# Fitting a nanobody to a glutaredoxin surface

This site on a Bacillota glutaredoxin mixes oily side chains with lysines, an arginine and several acids, spread over helices and loops. A binder has to cover the hydrophobic parts without burying charges that have no partner.

Target sequence: MEKLILFTSNKCPECPPIIEKLENEGIEFRNVDISNSISELKEFLKFRDTESYFDKIKEGGYVGVPTLMDEKGNFYNPVNMDDFQQFK

Starting nanobody (VHH): QVQLQESGGGLVQPGGSLRLSCAASGRTDNILAMSWFRQAPGKEREFVATAFVGDDSTFYADSVQGRFTVSRDNAKNTVYLQMNSLKPEDTAVYYCAILSFEESGGLRYYWGQGTQVTVSS

Structure prediction before any mutation:
């Protein structure tokens, strides 16, 4: 991964506020909208189904959006973060 | 809601084959992907294979690539896992899972109850 990725869905009510906040803080990121195309869904599910970050999310019956992934492959729940300055 | 029922598990010799089935019922018109996971004793569930509904493409974990085949029937409410060249390492409870849209505009992920596969001489 060469830059910050935000996994979202246009069916996800928590996603628009996170997109707006990242933009307002001047954070560069790529938005992967899993509801927009099958290619974006495949990109998400390849991580979502293999990475341990998502294990409890899947057990709870949740899809796992929104989620941030940094260029090192670390995963974050952006809903729980006060700001995104660490990604500048 | 969607309900999932797996079947087809059992005991098989190394090198043998099994075919697992997972039937989805309930609100099945919003399914995006149907997947297989497995869980060996004392381990986390691990990904095995996915069939994508939109274009009928598939994706496999490296450990099963070339040996397992995931497919769906014409009704697209049932997913199959054909398991060939089985190894003792394939021993696990196999779970079906689906990703679907809810009427409320959200995405949901549903699990089946699991079917035991045991590969032993």

All structures and outcomes here are computed, with each change judged from a predicted complex and nothing measured. Numbering runs sequentially along each chain and follows no antibody scheme. Each variant is built on and compared with the reference, the best design up to that point.

## F101E

What happens when the binder's CDR3 residue Phe101 becomes glutamate?

Prediction: Binding is stronger. Phe101 rests against target Lys11, and glutamate keeps that contact while adding a salt bridge. Binder Tyr109 also gains a hydrogen bond to target Arg48. An acid plausibly suits this lysine better than a ring does, and the variant becomes the reference.

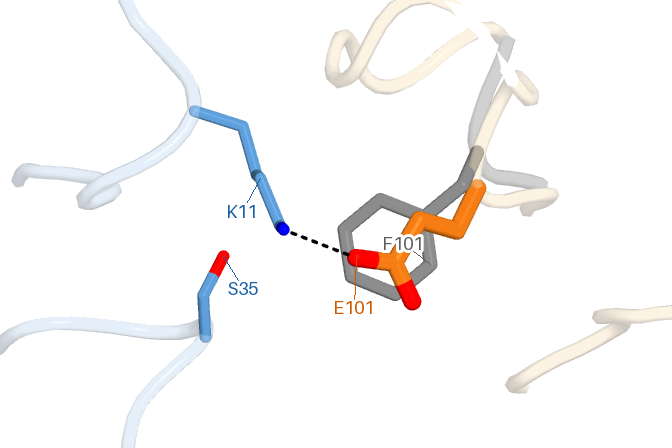
F101E beside target Lys11 and Ser35, with the old side chain gray, the new one orange and target residues blue. The close-ups each come from a single predicted structure, whose polar contacts are dashed; the text goes by what most predictions agree on, which may be fewer bonds.

## F52L, D55Q and S57E

How does the binder fare with leucine at 52, glutamine at 55 and glutamate at 57, all in CDR2?

Prediction: The modelled interaction gets much weaker, with no reliable pose. In the reference, Phe52 lies against target Lys42 and Leu45, Asp55 forms a salt bridge with Lys42, and Ser57 hydrogen-bonds to it. All these partners of the lysine change together, so their effects cannot be separated.

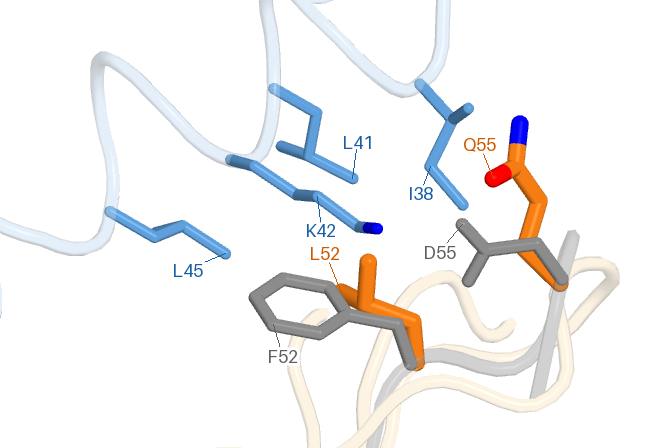
F52L and D55Q overlaid on the earlier pose, near target Ile38, Leu41, Lys42 and Leu45.

## G106I

What does isoleucine do in place of the binder's Gly106 in CDR3?

Prediction: Binding is essentially unchanged. Both residues only graze target Lys11, so the added bulk seems to find little to cover. The reference keeps glycine.

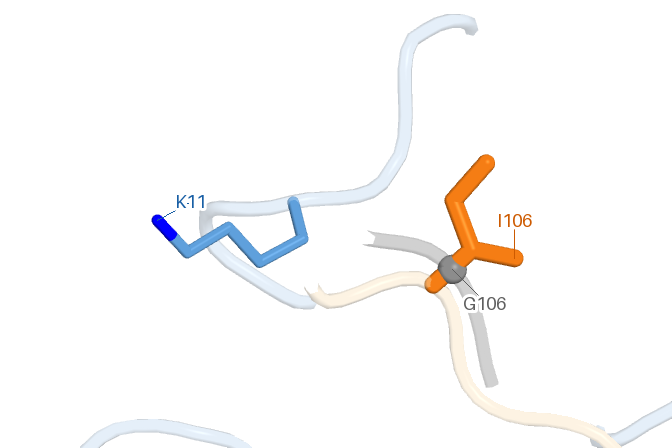
G106I near target Lys11.

## G54S, D55L and R108D

What follows from serine at 54 and leucine at 55 in the binder's CDR2, with aspartate at 108 in CDR3?

Prediction: A large loss, with no dependable placement on the target. Gly54 and Arg108 have only glancing contacts, the first with target Ile38 and the second with Gly61 and Val63. Leucine cannot replace Asp55's salt bridge to target Lys42, which is one possible cause among the three changes.

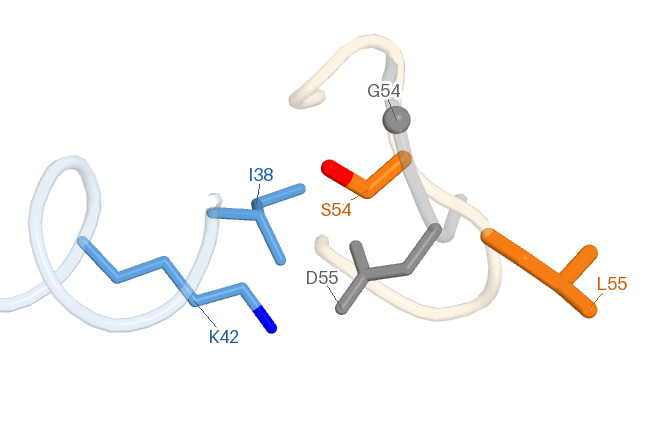
D55L and G54S overlaid on the earlier pose, near target Ile38 and Lys42.

## D55N

What if the binder's Asp55 alone becomes asparagine?

Prediction: Binding is far weaker, and the complex loses its well-defined pose. Aspartate touches target Ile38 and pairs with Lys42. Asparagine is nearly the same size but neutral, which suggests that the negative charge is what matters. Aspartate stays.

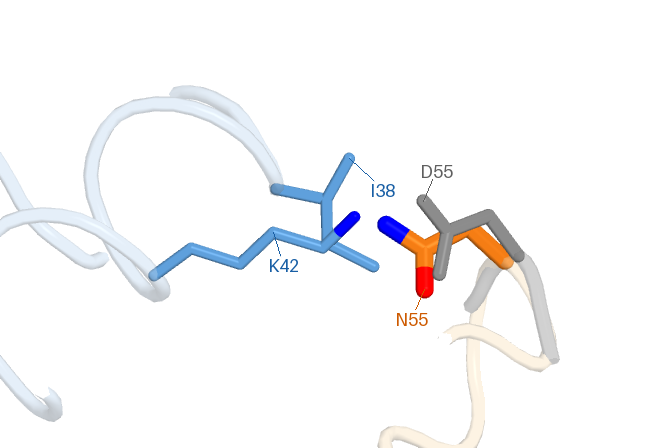
D55N overlaid on the earlier pose, near target Ile38 and Lys42.

## L32F, L107P and Y109F

How do phenylalanine at 32 in CDR1, and proline at 107 and phenylalanine at 109 in CDR3, affect the binder?

Prediction: The calculation strongly disfavors them and yields no trustworthy pose. In the reference, Leu32 brushes target Leu41, Leu107 covers Ile34 and Val63, and Tyr109 hydrogen-bonds to Arg48. Proline constrains the backbone and Phe109 lacks a hydroxyl, but neither can be singled out.

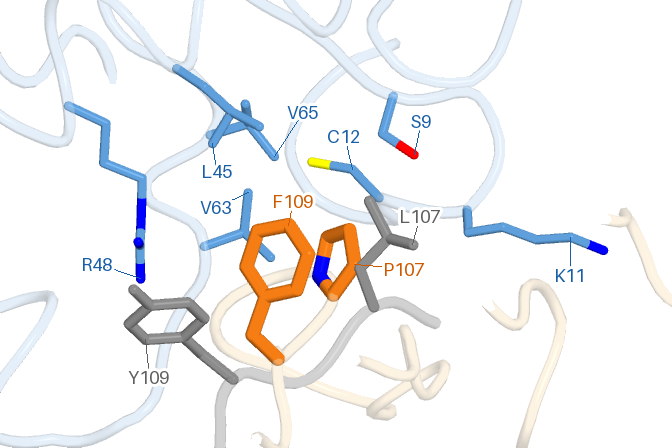
Y109F and L107P with nearby target residues, including Lys11, Leu45, Arg48 and Val63.

## D55W

What comes of tryptophan at the binder's position 55?

Prediction: A large loss, leaving the pose uncertain. The ring might offer target Ile38 more surface than aspartate does, but it cannot form the salt bridge to Lys42. As with asparagine, the missing charge is a likely cause.

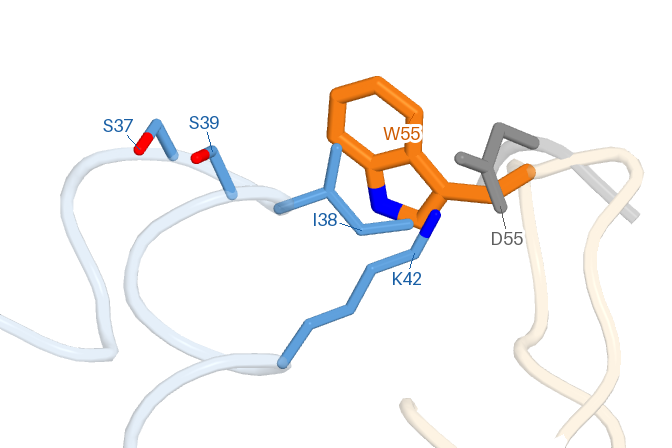
D55W overlaid on the earlier pose, near target Ser37, Ile38, Ser39 and Lys42.

## S35G

What happens when the binder's Ser35, at the end of CDR1, becomes glycine?

Prediction: The modelled interaction gets far weaker, and no pose is convincing. Serine makes only marginal contact with target Asp49, too little to explain this. Glycine may loosen the nanobody's own structure, and serine is retained.

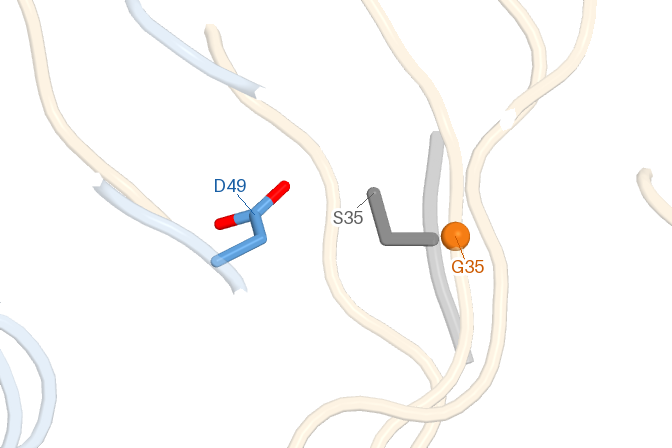
S35G near target Asp49.

## G105P

How does the binder's CDR3 respond to proline in place of Gly105?

Prediction: Binding holds about level. Either residue just skims target Lys11. Binder Phe52 gains contact with target Leu41, while Glu101 loses its salt bridge to Lys11. These shifts may offset each other, and the reference stands.

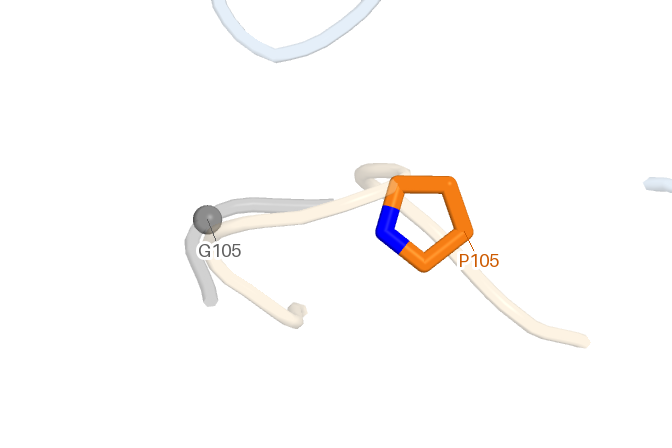
G105P with the old binder overlaid on the new pose, and no target residue close enough to draw.

## Y109Q

What does glutamine do in place of the binder's Tyr109?

Prediction: The calculation favors it. Glutamine keeps the hydrogen bond to target Arg48 and the backbone hydrogen bond with Gly61, while giving up tyrosine's packing against Arg48 and Lys58. A slimmer polar side chain may fit more easily between these charged residues. This variant is the new reference.

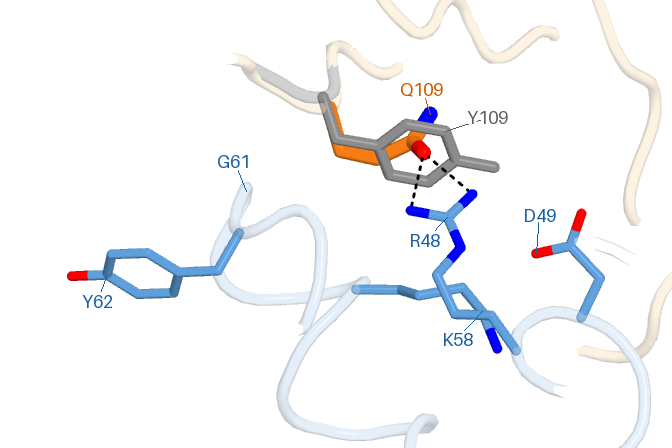
Y109Q among target Arg48, Asp49, Lys58, Gly61 and Tyr62.

## Q109L

What if the binder's Gln109 becomes leucine?

Prediction: Binding is weaker. Leucine sits against target Lys58 and keeps the backbone bond with Gly61, but its side chain cannot hydrogen-bond to Arg48. Together with the tyrosine result, this points to a preference for a group that is both slim and polar. Glutamine remains.

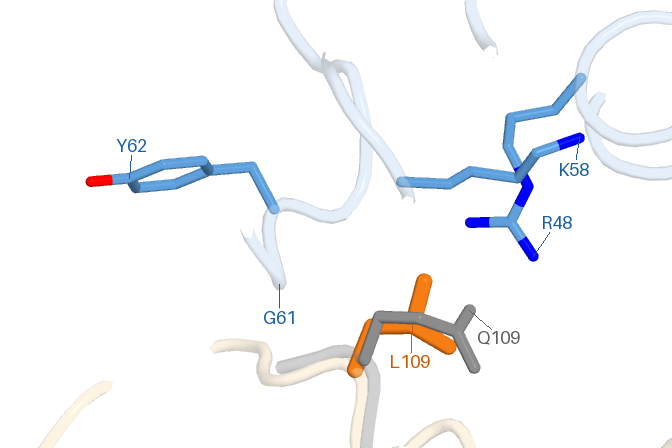
Q109L among target Arg48, Lys58, Gly61 and Tyr62.

## S57Y

How does tyrosine fare in place of the binder's Ser57 in CDR2?

Prediction: It is heavily disfavored, with no settled pose. Serine hydrogen-bonds to target Lys42. Tyrosine also has a hydroxyl but holds it much farther out, so it probably misses the lysine or crowds the site. Serine stays.

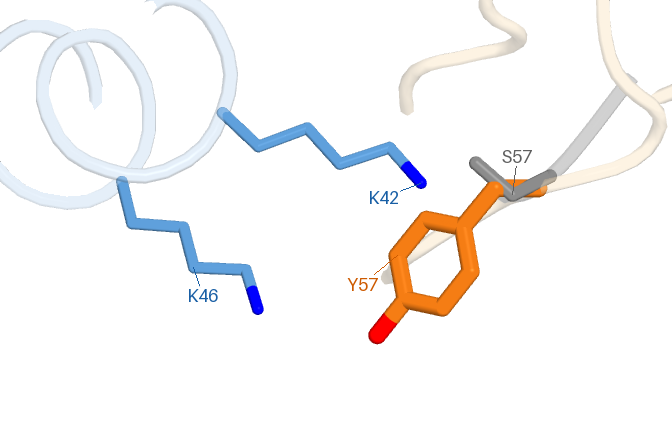
S57Y overlaid on the earlier pose, near target Lys42 and Lys46.

## L99I

What follows from swapping the binder's Leu99, early in CDR3, for isoleucine?

Prediction: A gain. Leucine touches target Leu45 and Val63, whereas isoleucine keeps only Leu45, and binder Gly106 acquires a backbone hydrogen bond with target Lys11. Branching closer to the backbone may position the loop better. Ile99 is carried forward.

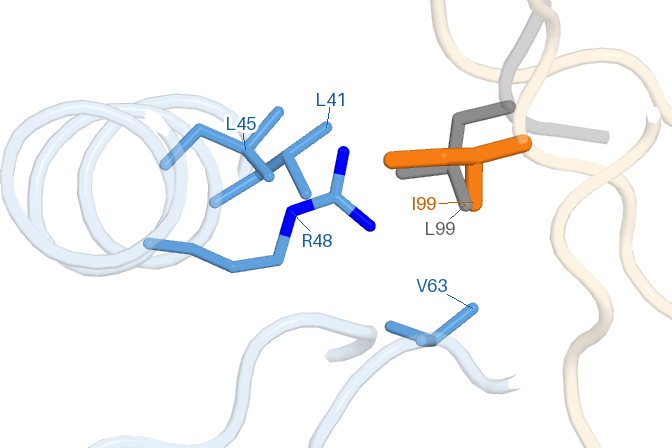
L99I among target Leu41, Leu45, Arg48 and Val63.

## D55L, F59D and Q109Y

What do leucine at 55, aspartate at 59 and tyrosine at 109 do to the binder together?

Prediction: Binding is much weaker, and the model cannot place the nanobody reliably. The changes remove Asp55's charge beside target Lys42, take away the Phe59 ring that rests on Lys46, and undo the favored Gln109. Given the single changes at 55, the lost charge could be enough.

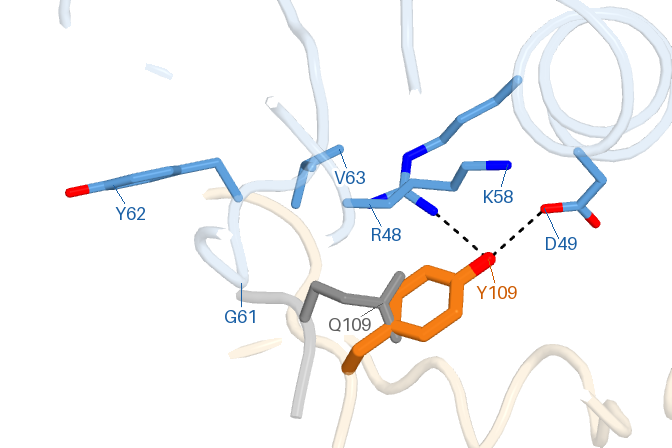
Q109Y among target Arg48, Asp49, Lys58, Gly61, Tyr62 and Val63.

## I99R

What happens with arginine in place of the binder's Ile99?

Prediction: The modelled interaction weakens sharply and the pose becomes doubtful. Isoleucine lies against target Leu45. Arginine would bring a long, positive side chain to this oily spot near target Arg48, probably a mismatch in both size and charge. Isoleucine is kept.

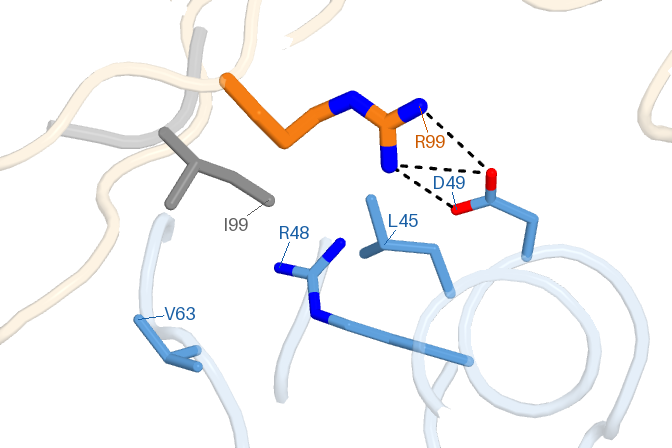
I99R among target Leu45, Arg48, Asp49 and Val63.

## G105D

What does aspartate do in place of the binder's Gly105?

Prediction: There is no clear gain or loss. Glycine grazes target Lys11, while aspartate finds no steady partner. Binder Gly106 loses its backbone bond to Lys11, but Leu32, Glu101 and Leu107 gain contacts with target Leu41, Ser35 and Ser9, respectively. The loop seems able to adjust, and the reference is unchanged.

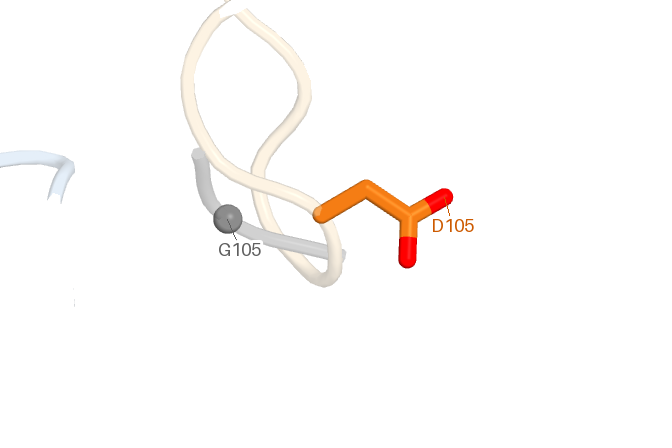
G105D with the old binder overlaid on the new pose, and no target residue close enough to draw.

## I99M, E101F and G106I

How does the binder fare with methionine at 99, phenylalanine at 101 and isoleucine at 106, all in CDR3?

Prediction: The calculation disfavors the set. On the target, residue 99 shifts from Leu45 to Val63, and residue 101 from Lys11 to Ser35. Residue 106 trades its backbone bond with Lys11 for packing against Pro13. Two favored changes are undone at once, which may account for the loss.

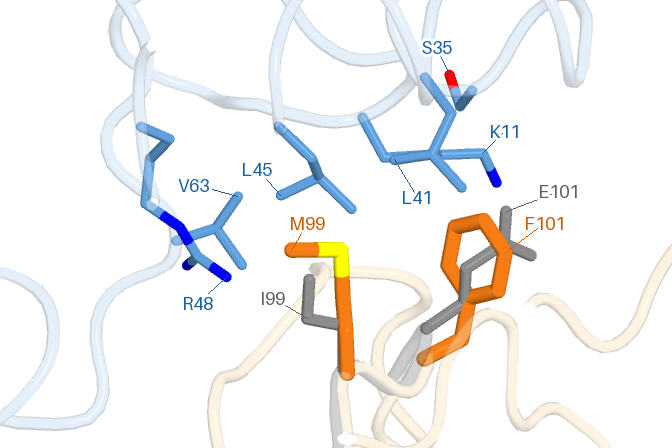
I99M and E101F with nearby target residues, including Lys11, Ser35, Leu45 and Val63.

## N30G, A33V and G106I

What comes of glycine at 30 and valine at 33 in the binder's CDR1, with isoleucine at 106 in CDR3?

Prediction: Binding is stronger, and all three changes are kept. Residue 30 has no steady target contact before or after. Val33 packs against target Leu45, which alanine hardly reaches. Ile106 gives up the backbone bond to target Lys11 and lightly touches Lys11 and Pro13. Better coverage of Leu45 is a plausible cause, though valine is never tested alone.

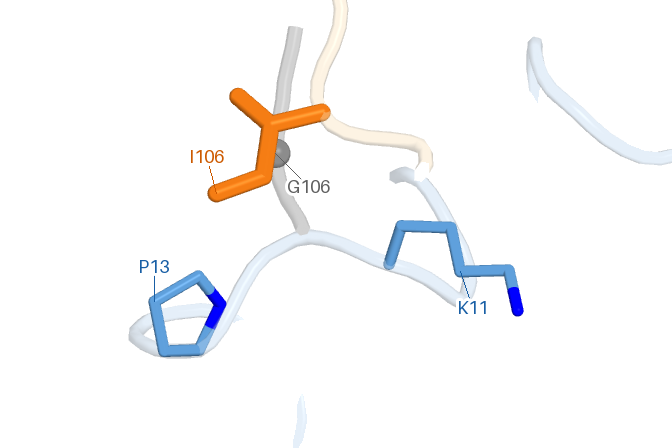
G106I near target Lys11 and Pro13.

## The resulting design

The best design combines N30G, A33V, L99I, F101E, G106I and Y109Q. Its predicted binding is far stronger than that of the start, and its modelled interface is confident.

Final sequence: QVQLQESGGGLVQPGGSLRLSCAASGRTDGILVMSWFRQAPGKEREFVATAFVGDDSTFYADSVQGRFTVSRDNAKNTVYLQMNSLKPEDTAVYYCAIISEEESGILRQYWGQGTQVTVSS

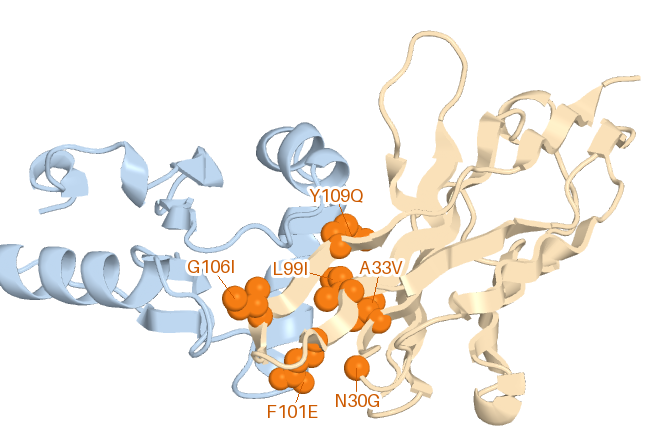
The final complex, with the target pale blue, the binder pale orange and the changed side chains as orange spheres.

## What this target wants from a binder

The predictions favor an acid and a small hydrogen-bonding group at target Lys42, supplied by binder Asp55 and Ser57. They favor hydrophobic cover for target Ile34, Ile38, Leu41, Leu45 and Val63, shared among binder Val33, Phe52, Ile99 and Leu107.

At binder position 109, slim, polar glutamine does best, hydrogen-bonding to target Arg48 while its backbone pairs with Gly61. Binder Arg108 and Trp111 bond to the target backbone at Gly61 and Lys58, and framework Phe37 and Phe47 rest on target Asp49. Glutamate is favored over phenylalanine at binder position 101, although its salt bridge does not persist in the final model. Position 105 tolerates both substitutions tried.

The calculation argues against removing the charge at binder position 55, and against a large ring at 57, arginine at 99, leucine at 109 or glycine at 35. Binder Glu44 remains close to the like charges of target Asp55 and Glu59, a possible repulsion that no variant tests.